Minibinder design against a mycobacterial DUF4352 domain-containing protein

The site on this Mycobacteriaceae protein consisted largely of β-strands, with nonpolar side chains scattered among charged and polar ones. Such a surface poses a chemical problem: covering it displaces water, and polar groups that lose their water need new partners. Structures were modelled, and every effect on binding described here came from computation rather than experiment.

Target sequence: MSERSSISSVISAARMATTGDPVDDGSLRFVVTSVGKANMQSDPQPAGVYFIADVNVTNMGKEPRSFDVQNQKLINAAGRKYAAMSADVVAAKLETKTVVVKPGEVIEVAMRFDVPREPKVTEIELHESPTSAGAKVRL

Starting binder, 81 residues: MLRNLELKLKNDPKKKWYKGPPVDEKKSASLSRIIIPYVTKDKNGKPIYRREPAKDIEKIKLDGKEVTFEEYYEVIGFEPI

Predicted complex (target, then binder):
């Protein structure tokens, strides 16, 4: 004799964050607003293709935080990770590798990556620090 | 090739077109996508340099012709994924 139980809910997989969704890593909140290939002649020339990722970075914490491009990764379909080379910080008008984000401040950055054209880039992983867990955004 | 940029801003009560800096075709992808500079003038004609996030821009013209944001991205050399 079987005992019947009624399960009124179905566990669904959590939706992975995508472009436009806020994600958090430590005290930093990130919103990826755009990612794409930059078709430009440049100096230096890329080994692969330049990708530009536009990200809003918010310091939700009480202490200043250094945002470092070397901790930010594009990830391709094979799972390889590529760090950002530099960022243009919109307010500063200067290319940089680090920027301090004050408590409660929002900065807008455009990060440049040199990534092979194939396999396709599929995710970006954003980090508060080199040792933090990171937050992934599907592209 | 330099293209003349004009912007129409969301929620601008004056509903004006504002001039931006020239766009250098296929060379502007990293500098102009997420914030776009433009110029207004004060009552004495002195220029006031302003910036507008792309999300707050209603319409864009290049060389007097209205273009979509996708067309603008293509001109500056950016291919979204």
């Amino acid at each position: 004799m079987s005992e019947r139980s009624s399960i009124s809910s179905v566990i669904s997989a959590a939706r992975m964050a995508t472009t436009g969704d806020p994600v958090d890593d430590g005290s930093l909140r990130f919103v990826v607003t755009s990612v794409g290939k930059a078709n430009m002649q440049s100096d230096p020339q890329p080994a692969g293709v330049y990708f530009i990722a536009d990200v809003n970075v918010t310091n939700m914490g009480k202490e200043p935080r250094s945002f470092d491009v070397q901790n930010q990764k594009l990830i391709n379909a094979a799972g390889r990770k590529y760090a950002a080379m530099s960022a243009d910080v919109v307010a500063a008008k200067l290319e940089t590798k680090t920027v301090v984000v004050k408590p409660g401040e929002v900065i807008e950055v455009a990060m440049r990556f040199d990534v092979p054209r194939e396999p396709k880039v599929t995710e970006i992983e954003l980090h508060e620090s080199p040792t933090s867990a990171g937050a992934k955004v599907r592209l | 090739m330099l293209r003349n940029l004009e912007l129409k801003l969301k929620n601008d009560p004056k509903k004006k077109w504002y001039k931006g800096p020239p766009v250098d075709e296929k060379k502007s992808a990293s500098l102009s996508r997420i914030i776009i500079p433009y110029v207004t003038k004060d009552k004495n004609g002195k220029p006031i340099y302003r910036r507008e996030p792309a999300k707050d821009i209603e319409k864009i013209k290049l060389d007097g012709k209205e273009v979509t944001f996708e067309e603008y991205y293509e001109v500056i050399g950016f291919e979204p994924i």

The starting binder had no reliably modelled position on the target. Each trial mutated the parent, meaning the best design up to that point.

Trial 1. Predicted binding by the K26N/F78L/I81K variant trailed that of the parent. The mutations removed a loop charge, shrank a strand aromatic and made the last side chain charged. Neither design docked convincingly, so no contact explained the loss.

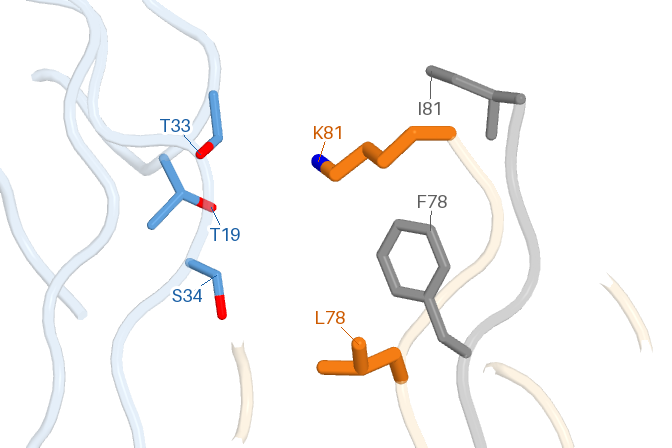
Binder mutations I81K and F78L near target T19, T33 and S34, with the old binder overlaid on the new pose (old side chains gray, new ones orange, target residues blue). Here and below, any dashes link polar atoms that lie close in one sampled model; the description keeps to bonds found in a majority of the models.

Trial 2. The predicted outcome of R51I/G77F/E79Q for engagement of the target was a loss. Two strand charges disappeared and a loop glycine became bulky, but the binder's placement remained too uncertain to assign a cause.

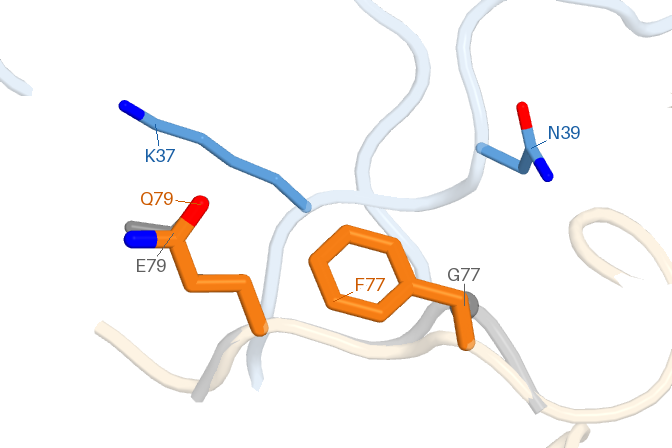
Binder mutations E79Q and G77F beside target K37 and N39.

Trial 3. Introduced into the parent, A29D/P80F produced no net change in predicted binding. In the binder, loop residue D29 only grazed target M40, and strand residue F80 only grazed target V35 and G36. The parent was retained.

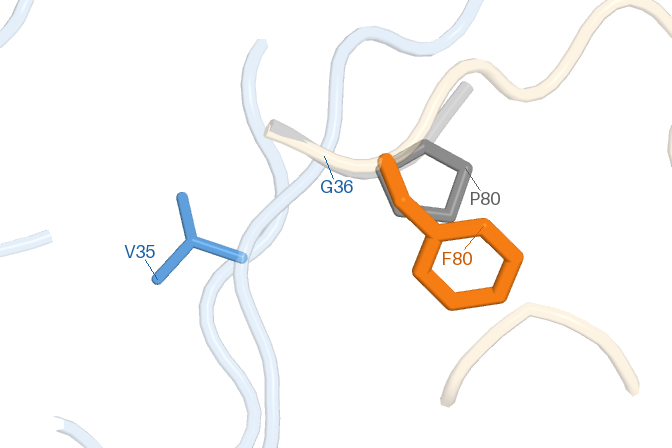
Binder mutation P80F beside target V35 and G36.

Trial 4. Modelled binding by the L31F/R33Q/E79D variant resembled that of the parent. An aromatic ring and a neutral amide in the helix, together with a shorter acid in a strand, yielded no dependable docking and were not kept.

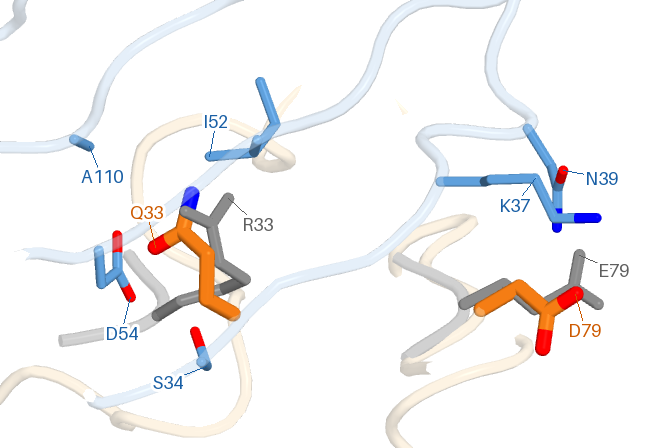
Binder mutations E79D and R33Q with target K37, N39, I52 and D54.

Trial 5. For K26N/A29M/I34Y/I81E, the predicted outcome was weaker engagement. Larger side chains at binder positions 29 and 34, an uncharged 26 and an acidic 81 left the placement unresolved and the loss unexplained.

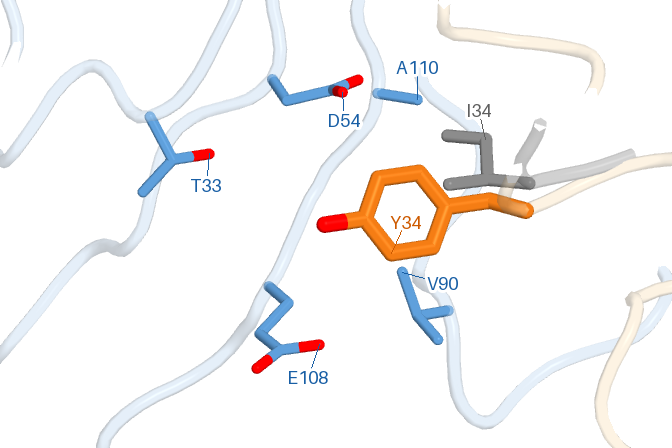
Binder mutation I34Y near target D54, V90 and A110, with the old binder overlaid on the new pose.

Trial 6. Introduced into the parent, E25R/S30P/L31M/I34P produced a predicted gain in binding, and this variant became the parent. A defined interface emerged. In the binder's helix, P30 rested against target M40, M31 against target D88 and A110, and P34 against target I52, D54 and A110. Binder loop residue R25 formed a backbone hydrogen bond with target Q41. The helix plausibly supplied a nonpolar face suited to this patch, although no single mutation could be credited.

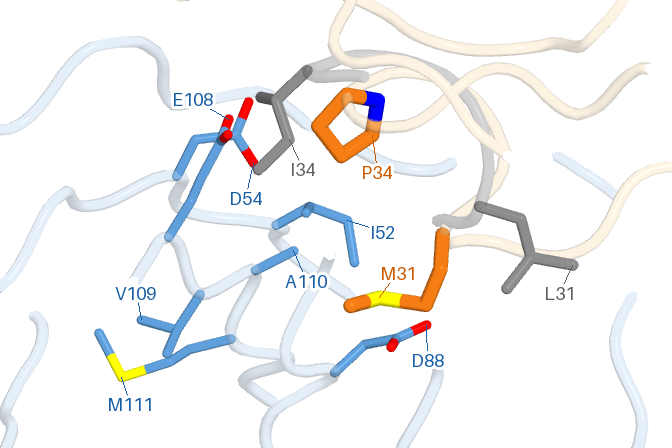
Binder mutations I34P and L31M with target I52, D54, D88 and A110.

Trial 7. Predicted binding by the R25K variant matched that of the parent, which was retained. Lysine preserved both the positive charge and the hydrogen bond to target Q41. That bond joined the two backbones, which probably explained why the swap mattered little.

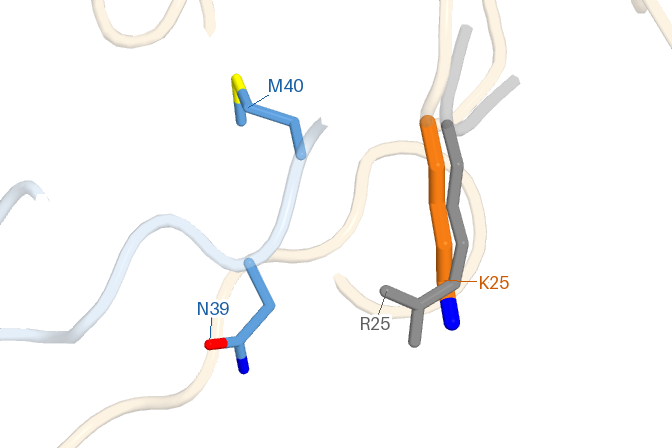
Binder mutation R25K beside target N39 and M40.

Trial 8. The computed outcome of M31I for engagement was a loss. The binder's methionine had lain against target D88 and A110, whereas with isoleucine the docking became uncertain. Both are nonpolar, so shape was the likely issue: a shorter, β-branched side chain may lack methionine's reach and flexibility.

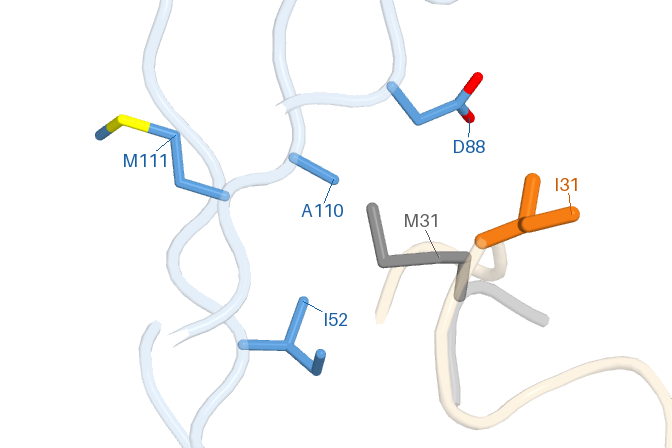
Binder mutation M31I with target I52, D88, A110 and M111.

Trial 9. Introduced into the parent, R33I/P34F/I81L lowered predicted binding. Binder R33 had formed a salt bridge with target D54, and binder P34 had sat against target I52, D54 and A110. Binder I81 had hydrogen-bonded to the backbone of target V35 and nestled among target V35, F51 and L139. The variant had no reliable placement, and the three mutations' effects could not be separated.

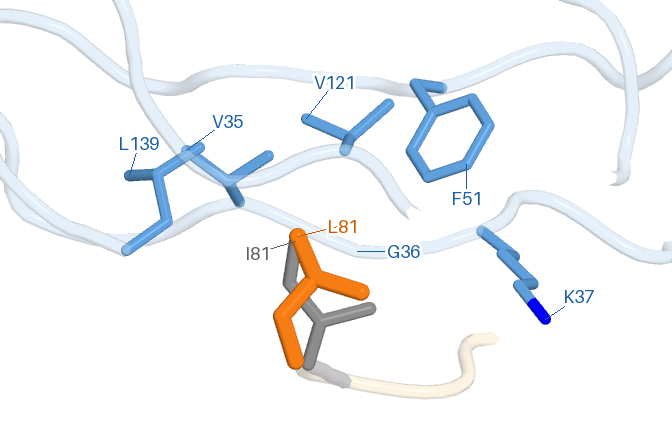
Binder mutation I81L with target V35, F51, V121 and L139.

Trial 10. Predicted binding by the G77A variant fell far below that of the parent. The binder's loop glycine had made a backbone hydrogen bond with target N39, and one added methyl group left the docking uncertain. The loop may have needed a backbone conformation, or a close approach, that only glycine readily allows.

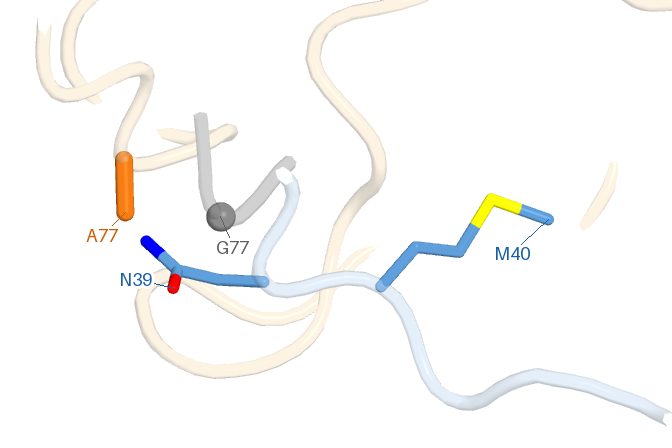
Binder mutation G77A beside target N39 and M40.

Trial 11. The predicted outcome of A29D/P34L for engagement was an improvement, and both mutations were carried forward. Binder A29 had merely brushed target M40, whereas the aspartate lay against it and formed a salt bridge with target R112. Binder L34 kept proline's contact with target D54 but traded target I52 and A110 for V90. Binder P30 also reached target A38, and binder M31 reached target R112, while binder F78 left target I52. Charge pairing, improved packing or both could have contributed.

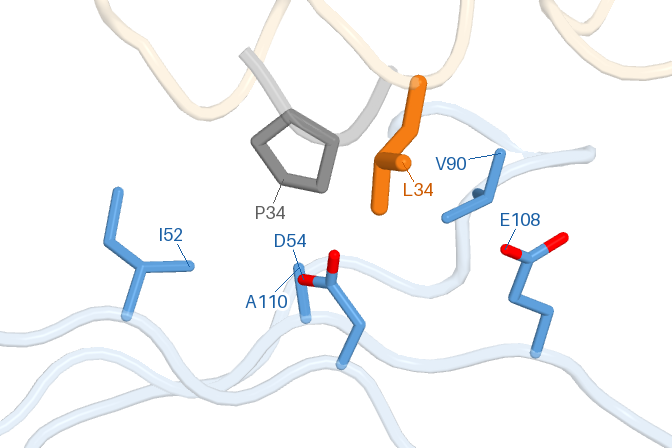
Binder mutation P34L with target I52, D54, V90 and A110.

Trial 12. Introduced into the parent, K26R/D29Q/M31Q/I81V produced a large loss in predicted binding. The binder shifted, with position 26 leaving target Q41 and position 29 leaving target M40 and R112. Binder M31 had contacted target I52, D88, A110 and R112, but the polar glutamine only skimmed target K37 and N39. Binder V81 kept isoleucine's contacts and added target V121. New hydrogen bonds to target D54 came with a lost salt bridge there, and binder R51 approached the like-charged target R112. Disrupted helix packing was a plausible cause.

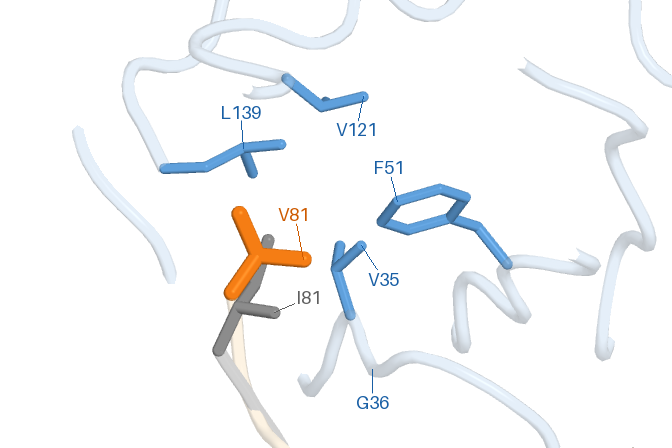
Binder mutation I81V with target V35, F51, V121 and L139.

Trial 13. Modelled binding by the K26R/R33Y/L34Q/R51N variant trailed that of the parent. Binder Y33 replaced the salt bridge to target D54 with a hydrogen bond and also touched target I52. Binder Q34 stayed against target V90 and hydrogen-bonded to target E108. Binder N51 still met target K93, while binder R26 nearly lost target Q41. The new bonds apparently did not offset these changes and the loss of binder D29 and M31 contacts with target R112.

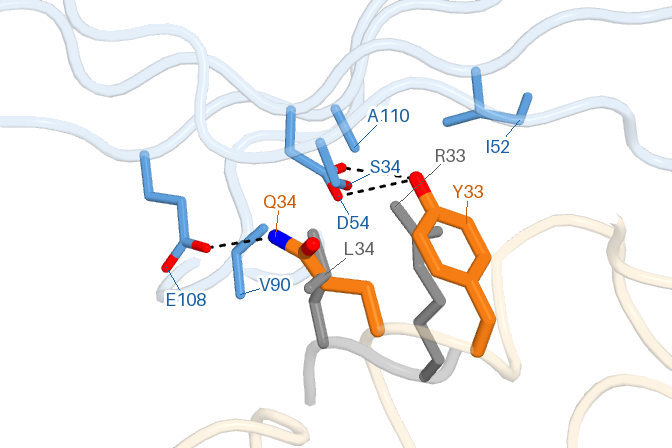
Binder mutations L34Q and R33Y with target I52, D54, V90 and E108.

Trial 14. The predicted outcome of P80F alone was a loss in engagement. The binder's proline had only grazed target V35 and G36, whereas phenylalanine lay against target S34. Binder P30 and F78 also gained contact with target I52, and binder F78 with target K37, so the contacts did not explain the decline.

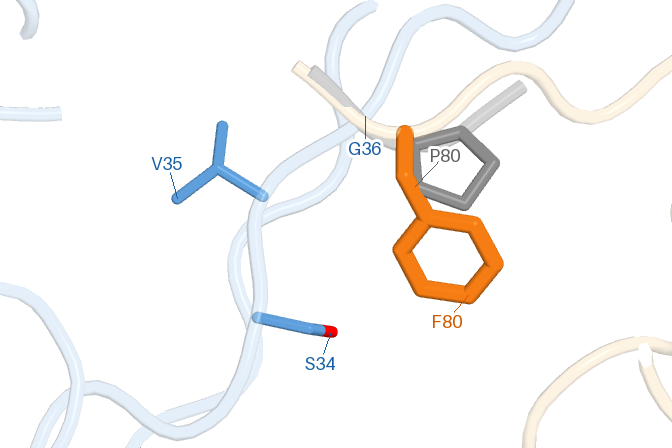
Binder mutation P80F with target S34, V35 and G36.

Trial 15. Introduced into the parent, K26F/R33K sharply reduced predicted binding. Binder F26 left target Q41 and only brushed target M40. Binder K33, although still positive, failed to preserve the salt bridge to target D54. Binder D29 lost its pairing with target R112, and binder P30 left target A38 and M40, suggesting that the helix had come unseated.

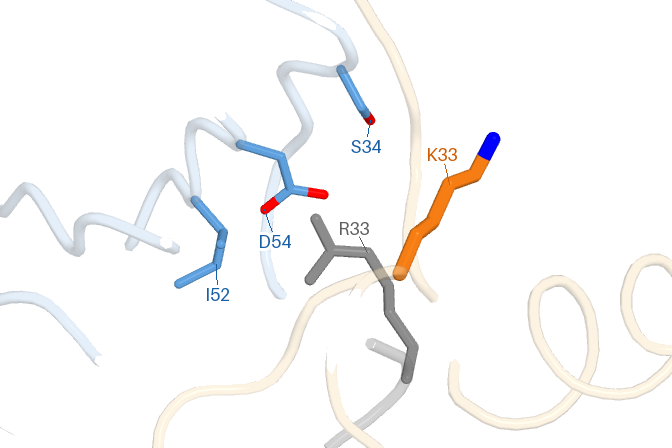
Binder mutation R33K with target S34, I52 and D54.

Trial 16. Predicted binding by the I35N variant surpassed that of the parent, which it replaced. In the binder strand after the helix, isoleucine had contacted target V90 and K93, and asparagine kept only V90. Binder M31 gained target A87 and M111, although binder K26 left target Q41 and binder I81 left target F51. The polar replacement may have let the helix settle more favorably.

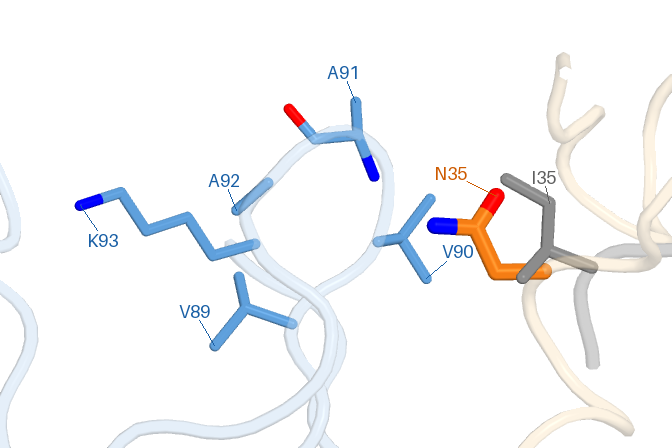
Binder mutation I35N beside target V90, A91 and K93.

Trial 17. The predicted outcome of R33A/P53S/P80F for engagement was a large improvement, and all three mutations were kept. Binder A33 made no lasting contact, giving up the salt bridge to target D54. In a binder strand, P53 had only grazed target V90, whereas serine hydrogen-bonded to target E108. Binder F80 again met target S34. Binder P30 gained target S42 and Y50, and binder L34 gained target I52, while binder D29 lost its salt bridge. P80F alone had been unfavorable in an earlier parent, so the gain probably came from the other mutations or from the combination.

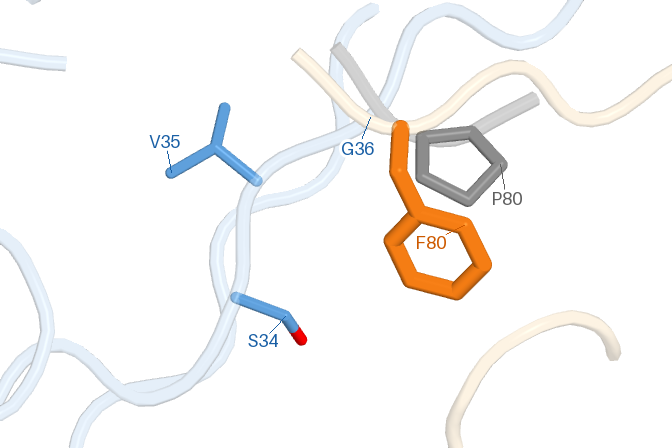
Binder mutation P80F with target S34, V35 and G36.

The trial 17 variant was the best overall, with a confidently modelled interface and predicted binding far above that of the starting design.

Final binder: MLRNLELKLKNDPKKKWYKGPPVDRKKSDPMSALNIPYVTKDKNGKPIYRRESAKDIEKIKLDGKEVTFEEYYEVIGFEFI

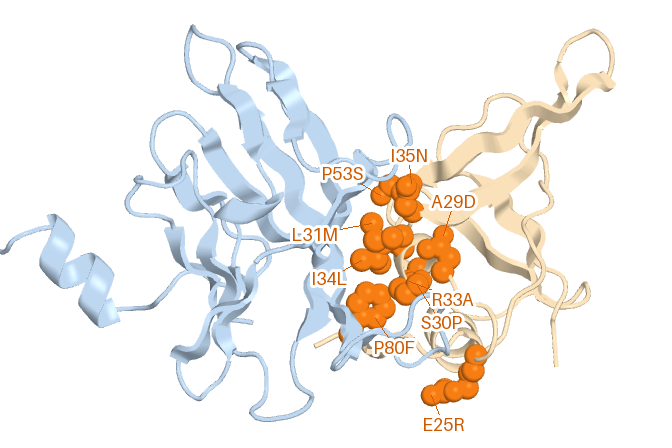
The final complex, with the target pale blue, the binder pale orange and side chains that differ from the start as orange spheres.

The predictions favored a nonpolar helix face around target I52. Binder P30 lay against target A38, M40, S42, Y50 and I52, binder M31 spanned target I52, A87, D88, A110 and R112, and binder L34 added to the cover over I52. They also favored backbone pairing, from binder G77, E79 and I81 to target N39, K37 and V35, respectively, and from binder R25 to target Q41. Aromatic binder F78 covered target G36 to A38 and I52, while aliphatic binder I81 met target V35, F51 and L139.

Around the target's acids, the favored design placed small polar or basic side chains. Binder N35 hydrogen-bonded to target D88 and the A91 backbone, binder S53 hydrogen-bonded to target E108, and binder K55 formed salt bridges with target D54 and E108. Salt bridges from binder positions 29 and 33 were dispensable in that setting. The clearest changes to avoid, according to the predictions, were replacing binder G77 with even a small side chain and exchanging binder M31 for β-branched isoleucine.